The target is the phosphocarrier protein HPr from Actinomycetes.

Target sequence: MFSKTVKVGSSVGLHARPAAKVAQAAADFAEPVTIRSEKGEPVDASSVMMLMTLAAGQGDTLIVESENEAAVRAVSYVLGKDLDI

Starting nanobody, numbered sequentially along the chain: QVKLQESGGGLVQPGESLTLSCAVSVRGFGNYFFGWYRQAPGKQREMVASIIGDGITFYLDSVKGRFTVSRDNTKNTVKLQMNSLKPEDTAIYYCNALYAEGTELYEYWGQGTQVTVSS

Predicted starting complex, target first:
Amino acid sequence: MFSKTVKVGSSVGLHARPAAKVAQAAADFAEPVTIRSEKGEPVDASSVMMLMTLAAGQGDTLIVESENEAAVRAVSYVLGKDLDI
Amino acid sequence: QVKLQESGGGLVQPGESLTLSCAVSVRGFGNYFFGWYRQAPGKQREMVASIIGDGITFYLDSVKGRFTVSRDNTKNTVKLQMNSLKPEDTAIYYCNALYAEGTELYEYWGQGTQVTVSS
């Protein structure tokens, strides 16, 4: 299991539009990818609805986890970008 | 078919308040995500506020503490309470509805309502 800590880059937070881009990145991989807050339960990174339930604002710390290291890197990269510009 | 109609825009002085309303005609109103976007002259459209099911909200940083988005599932309406308005809030405000299925979003837009805050 690989993991990476990422700060949310989207300036309005992880709302539907950036959540969809994160979900599309996670769906490129066969292995499940999860995202959680530091104290929260992991959610399916390929589900736009579940991602928004994290209620994450810009700069909030999230943890990306998967058995596939490339998936962790790809999802972390997208999550960390400012997708609102 | 999803239909969105904004209302409540107008001309106001700095520091005043407005309430925008969006009447939504759709089956399964509770299954949709709603948001308010704005577009100022010469600028790209930007998200201002969004609300999903359990009252989870997102706000543009420059409007946090001044704007409040809400939804009324019995009247199928979405509202944006805008307090302490500033000239930089001048824009056309659009109501937006989103339906998510897996990784896909389906977007629907209203016609917009003008908000002008005089300087």
């Amino acid at each position: 299991m690989f993991s990476k800590t990422v700060k949310v880059g989207s300036s309005v937070g992880l709302h539907a539009r950036p959540a969809a881009k994160v979900a599309q990145a996670a769906a490129d991989f066969a292995e499940p990818v999860t995202i959680r807050s530091e104290k929260g339960e992991p959610v399916d990174a390929s589900s736009v609805m579940m991602l928004m339930t994290l209620a994450a604002g810009q700069g909030d710390t999230l943890i990306v986890e998967s058995e596939n290291e490339a998936a962790v890197r790809a999802v972390s990269y997208v999550l960390g970008k400012d997708l609102d510009i | 078919q999803v239909k969105l109609q904004e209302s409540g825009g107008g001309l106001v002085q700095p520091g005043e308040s407005l309430t925008l309303s969006c009447a939504v005609s759709v089956r399964g109103f509770g299954n949709y995500f709603f948001g308010w976007y704005r577009q100022a002259p010469g600028k790209q459209r930007e998200m201002v506020a969004s609300i999903i099911g359990d009252g989870i909200t997102f706000y543009l940083d420059s409007v946090k503490g001044r704007f409040t988005v809400s939804r009324d599932n019995t009247k199928n309406t979405v509202k944006l309470q805008m307090n302490s308005l500033k000239p930089e809030d001048t824009a056309i405000y659009y109501c937006n509805a989103l339906y998510a299925e897996g990784t896909e979003l389906y977007e629907y837009w209203g016609q917009g309502t003008q908000v002008t805050v005089s300087s």

All structures and binding effects described here are computed, and none has been measured.

## Mutant 1: T103→P

The binder's T103 lies in CDR3 and has no assignable contacts, because the starting design cannot be placed reliably on HPr. Replacing it with proline is computed to be unfavorable. The mutant's placement is also uncertain, so contacts offer no explanation.

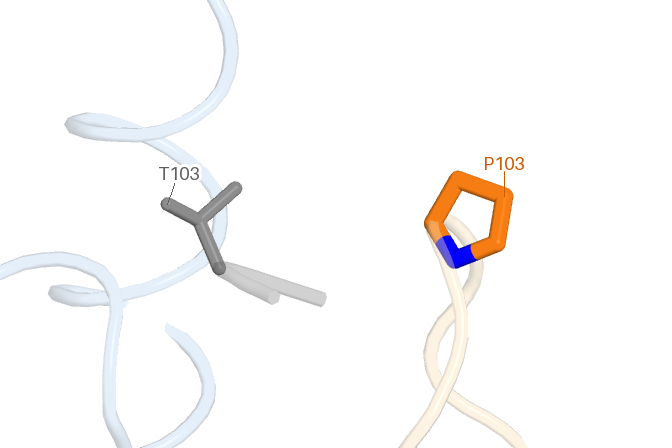
T103→P with the old binder laid onto the new pose and no target residue near enough to draw; close-ups show old side chains in gray, new ones in orange and target residues in blue. Each close-up shows one of several predicted models, with close polar atoms joined by dashes; only those that persist from model to model count as bonds in the text.

## Mutant 2: G102→M + L105→F

Both replacements enlarge CDR3 residues whose partners are unknown. The pair ranks worse than the starting design. No dependable pose emerges, and the two effects cannot be separated.

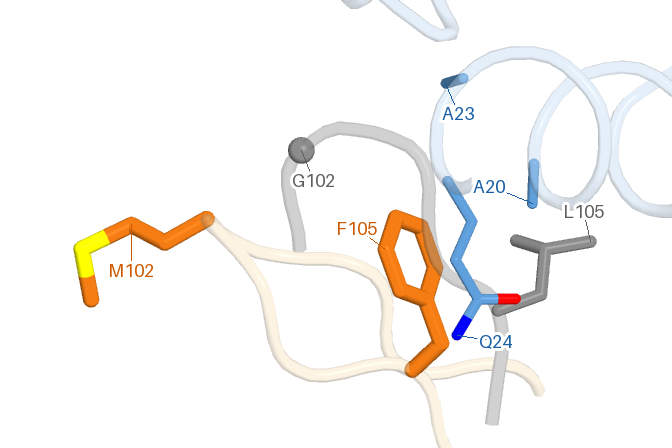
G102→M + L105→F near target A20, A23 and Q24, with the old binder superimposed on the new pose.

## Mutant 3: F33→L + F58→M + T103→L

Flexible hydrophobic side chains replace one residue in each CDR, none with established contacts. Predicted binding is essentially unchanged. The pose stays unresolved, and the starting design remains the running best.

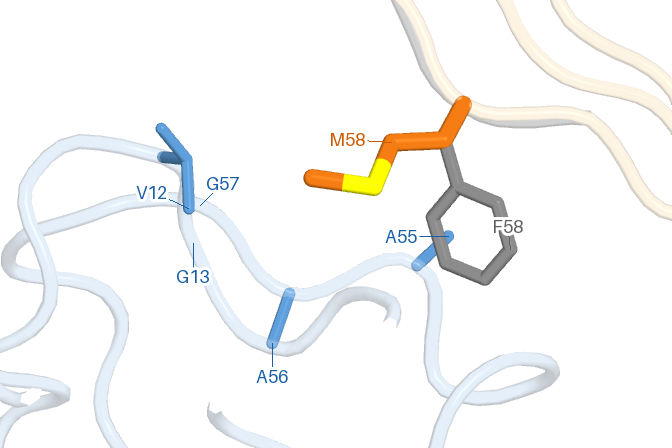
F58→M near target V12, G13, A55, A56 and G57, with the old binder superimposed on the new pose.

## Mutant 4: F33→Y + F58→Y + T103→P

The rings at binder positions 33 (CDR1) and 58 (CDR2) each gain a hydroxyl, and proline enters CDR3, again with no prior contacts to compare. The calculation disfavors this combination. Without a trustworthy pose, the cause is unclear.

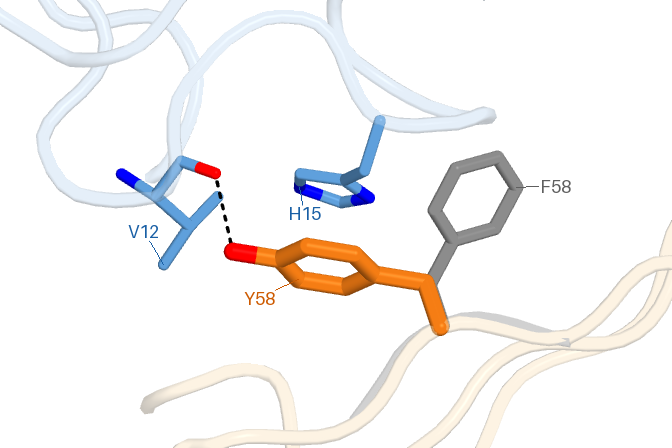
F58→Y near target V12 and H15, with the old binder superimposed on the new pose.

## Mutant 5: F58→N

A small polar amide replaces the binder's F58, which has no defined partner. The mutant ranks about level with the start and is not retained. Its placement is just as uncertain.

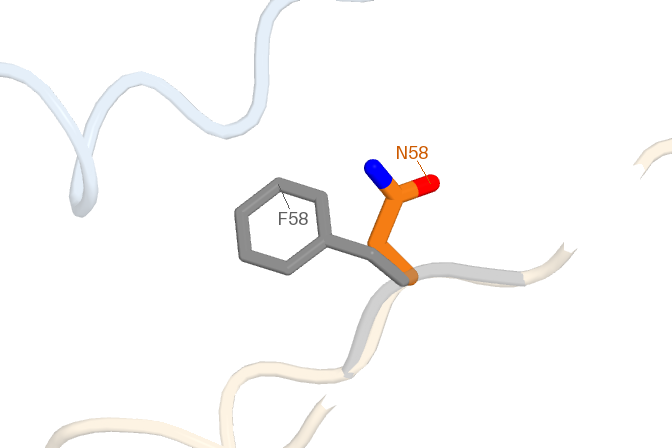
F58→N with the old binder superimposed on the new pose and no target residue near enough to draw.

## Mutant 6: G30→S + F33→T + F58→Y

Two small hydroxyl-bearing residues enter CDR1 and tyrosine enters CDR2, all at positions without known contacts. The set is predicted to strengthen binding and becomes the running best.

A credible pose now appears. The binder's Y58 rests against target A55, T33 grazes target H15, M49 and M52, and S30 makes no consistent contact. Less bulk at 33 may help the surfaces meet, but no replacement can be credited alone.

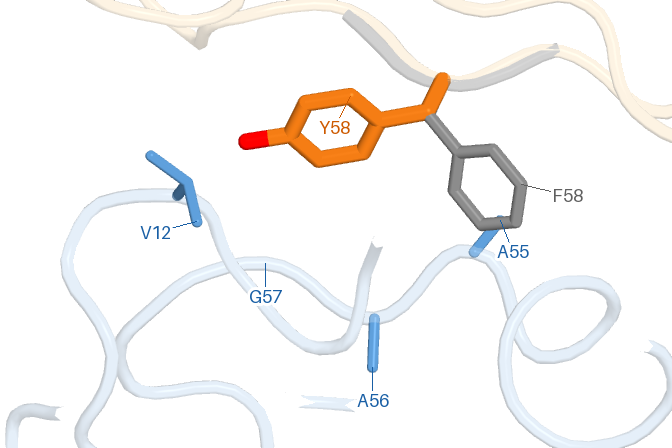
F58→Y near target V12, A55, A56 and G57, with the old binder superimposed on the new pose.

## Mutant 7: T33→Y + Y58→F

The binder's T33 lightly touches target H15, M49 and M52, while Y58 lies against target A55. With both replaced, predicted binding is weaker.

Y33 packs against the two methionines, and F58 lies on target L14 and H15. Added bulk at 33 or the missing hydroxyl at 58 could be responsible.

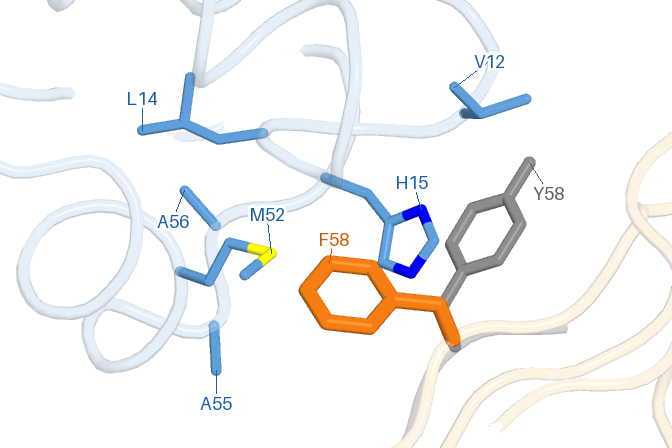
Y58→F among target V12, L14, H15, M52, A55 and A56, with the old binder superimposed on the new pose.

## Mutant 8: S50→N

The binder's S50, in CDR2, hydrogen-bonds to target H15. Asparagine here ranks worse. It only brushes the histidine, suggesting that the longer side chain cannot reproduce serine's bonding geometry.

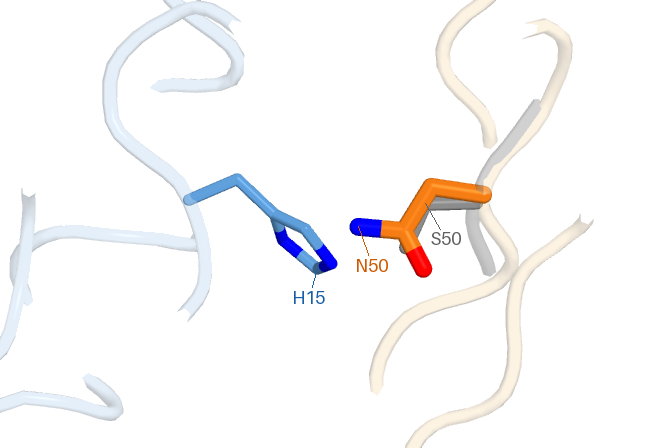
S50→N beside target H15.

## Mutant 9: T103→P

In the running best, T103 sits against A23 and Q24 on a target helix. Proline is favored by the calculation and is carried forward.

P103 keeps both contacts and adds target A27. Its compact ring probably suits this alanine-rich surface and may stiffen the loop. The same replacement ranked worse in mutant 1, so its value depends on the surrounding sequence.

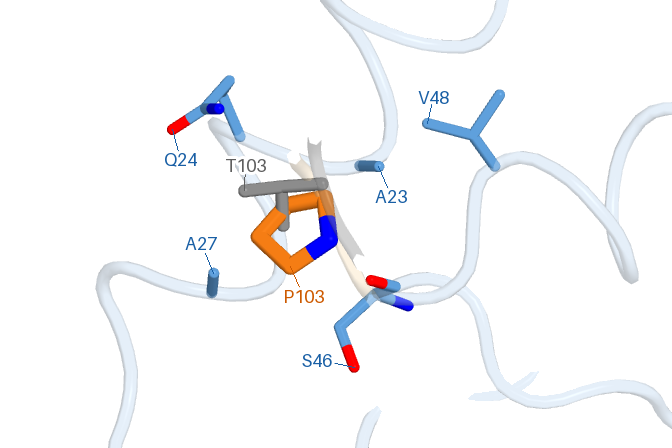
T103→P among target A23, Q24, A27, S46 and V48.

## Mutant 10: G102→I

The binder's G102 forms a main-chain hydrogen bond with the backbone of target V48. Isoleucine is predicted to weaken binding greatly.

The mutant has no reliable pose. So close an approach between backbones likely leaves little room for a side chain, or requires a conformation that glycine adopts most easily.

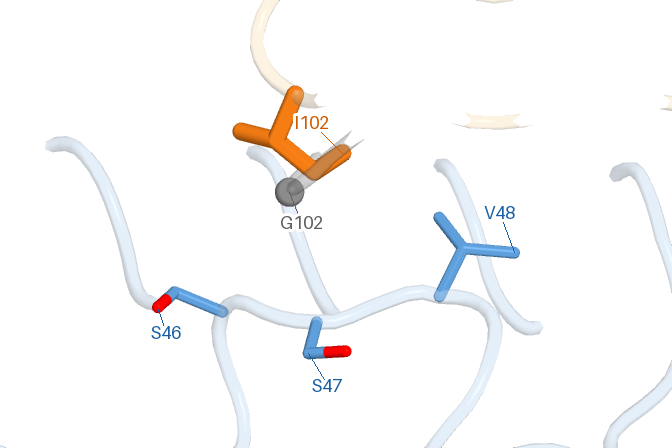
G102→I modelled on the earlier pose, near target S46, S47 and V48.

## Mutant 11: S50→K + L98→V + L105→Q

The binder's S50 both touches and hydrogen-bonds to target H15. In CDR3, L98 contacts target A16, and L105 covers A16 and A20. The triple mutant ranks far worse.

Its placement becomes uncertain. A long, charged lysine may fit poorly beside the histidine, and polar glutamine is a doubtful partner for two alanines, but the individual effects are unresolved.

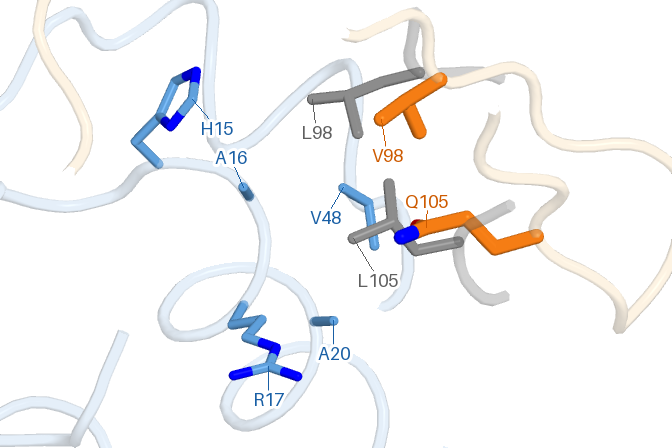
L98→V + L105→Q modelled on the earlier pose, near target H15, A16, R17, A20 and V48.

## Mutant 12: I56→T + P103→D

The binder's I56, in CDR2, leans on target T53 and A55, and P103 on target A23, Q24 and A27. The calculation strongly disfavors the pair.

No well-defined complex remains. Both replacements put polar groups where hydrocarbon did the packing, and either could account for the loss.

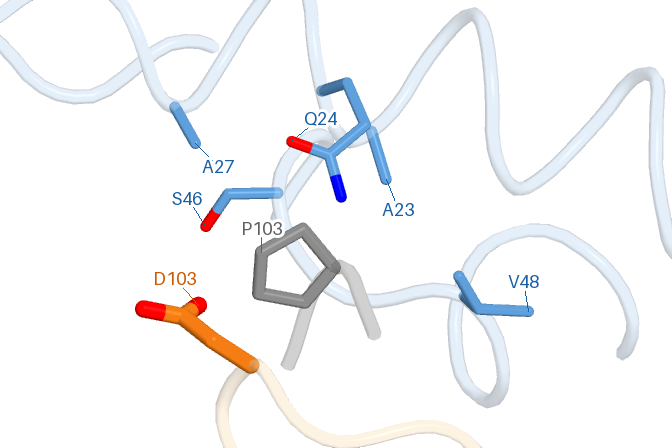
P103→D modelled on the earlier pose, near target A23, Q24, A27, S46 and V48.

## Mutant 13: Y58→N

The binder's Y58 now packs against target L14, H15 and A55 and hydrogen-bonds to the backbone of L14 and M52. With asparagine, predicted binding is much weaker.

The pose is no longer dependable. Asparagine presumably lacks both the ring's surface and the hydroxyl's reach. It made little difference in mutant 5, where there was no settled interface to lose.

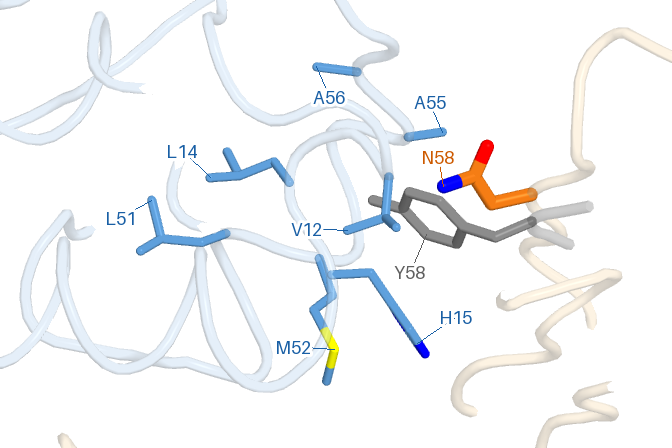
Y58→N near target V12, L14, H15, L51, M52, A55 and A56.

## Mutant 14: P103→L

Leucine replaces the binder proline that rests on target A23, Q24 and A27. This is computed to be highly unfavorable, and the mutant cannot be positioned with confidence. Hydrophobicity alone seems insufficient here; compactness or proline's restraint of the backbone probably matters.

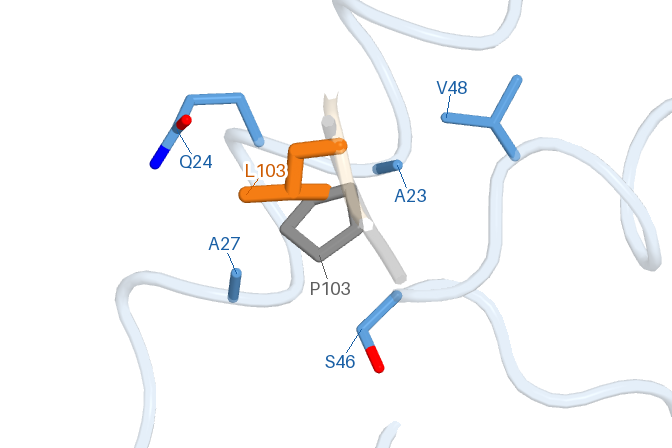
P103→L near target A23, Q24, A27, S46 and V48.

## Mutant 15: L98→A

The binder's L98 contacts target A16. Shortening it to alanine ranks better and gives a new running best.

A98 has no persistent target contact, but the binder's L105 and E107 now pack against target R17, while S50 loses its packing and hydrogen bond with target H15. Removing bulk may let CDR3 settle toward the arginine. The serine's bond appears dispensable in this arrangement.

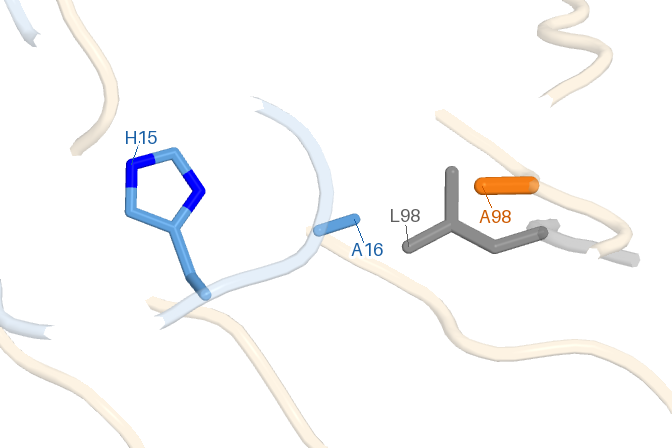
L98→A beside target H15 and A16.

## Mutant 16: N31→Q + E104→D + E107→Y

The binder's N31, in CDR1, has no regular partner. In CDR3, E104 skims target V48, and E107 lies against target R17, forming a salt bridge. Together the replacements are predicted to weaken binding sharply.

The pose becomes unreliable. Loss of the charge pair is the likeliest cause, since the other two changes are conservative and peripheral, but it is not tested alone.

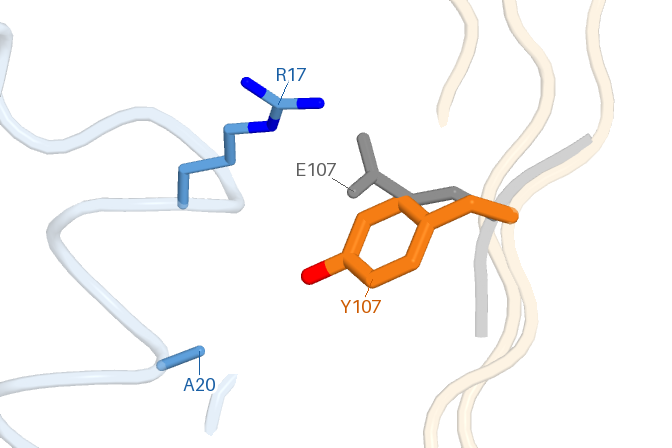
E107→Y modelled on the earlier pose, near target R17 and A20.

## Mutant 17: Y58→S + E104→Y

The binder's Y58 contacts target G13, L14, H15 and A55, with hydrogen bonds to the backbone of L14, M52 and A55. E104 makes only glancing contact with target V48. The double mutant is disfavored by the calculation.

S58 merely grazes target V12, and Y104 stays marginal at V48. The binder's P103 gains a backbone hydrogen bond to target Q24, which probably cannot offset the lost tyrosine network.

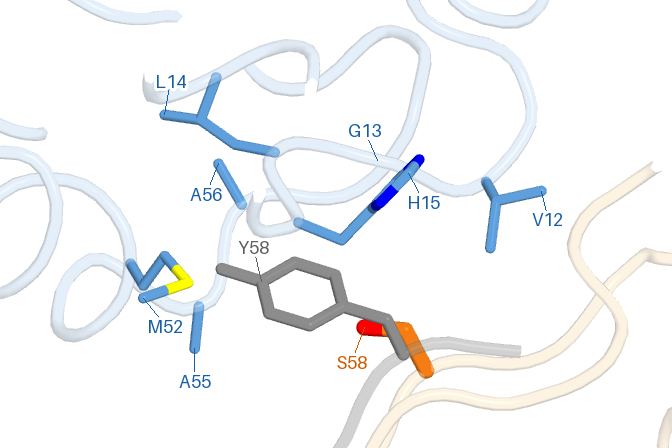
Y58→S near target V12, G13, L14, H15, M52, A55 and A56.

## Mutant 18: Y99→F + E104→F

In CDR3, Y99 has no lasting target contact, and E104 just reaches target V48. Placing phenylalanine at both is computed to be favorable, and the pair is kept.

Neither ring gains contacts, so direct packing does not explain the result. The backbone bond from the binder's P103 to target Q24 appears again, suggesting that an aromatic residue at 104 adjusts the loop, although neither replacement is isolated.

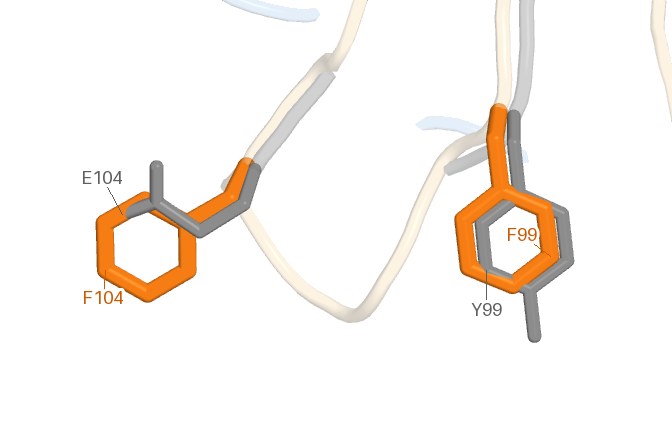
Y99→F + E104→F, with no target residue near enough to draw.

## The final design and what HPr favors

Mutant 18 is the best overall, carrying G30→S + F33→T + F58→Y + L98→A + Y99→F + T103→P + E104→F. It ranks far better than the start and has a confidently predicted interface.

Final sequence: QVKLQESGGGLVQPGESLTLSCAVSVRGFSNYTFGWYRQAPGKQREMVASIIGDGITYYLDSVKGRFTVSRDNTKNTVKLQMNSLKPEDTAIYYCNAAFAEGPFLYEYWGQGTQVTVSS

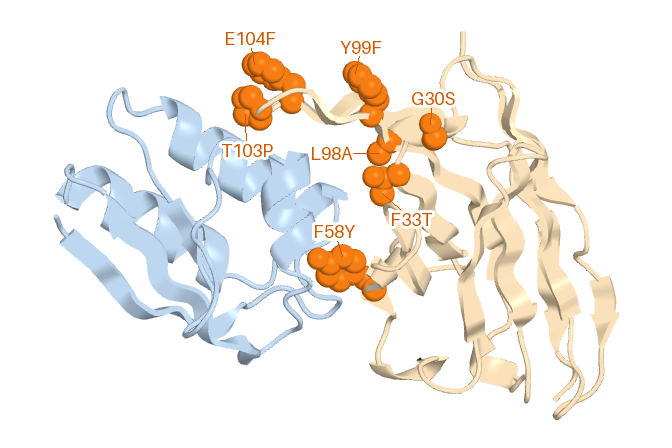
The final complex, with HPr in pale blue, the binder in pale orange and side chains that differ from the start as orange spheres.

The predictions favor tyrosine at binder position 58, where the ring covers target G13, L14, H15 and A55 and the hydroxyl reaches the target backbone. Nonpolar packing surrounds it: the binder's T33 and I52 meet target M52, I56 meets T53 and A55, and framework M47 meets V12 and H15.

In CDR3, they favor a small residue at 98, glycine at 102 for the backbone bond to target V48, and proline at 103 against target A23, Q24 and A27. The binder's A100 also packs on V48, and hydrophobic L105 spans target A16, R17 and A20. An acidic residue at 107 pairs with target R17, against which framework Y37 and W109 also pack. Phenylalanines at 99 and 104 are favored together, apparently indirectly.

The calculations argue against short polar residues at 58, bulk at 102, leucine at 103 and lengthening S50. With less certainty, because these changes came in combinations, they also disfavor a large ring at 33, polar residues at 56 or 105, aspartate at 103 and loss of the charge at 107.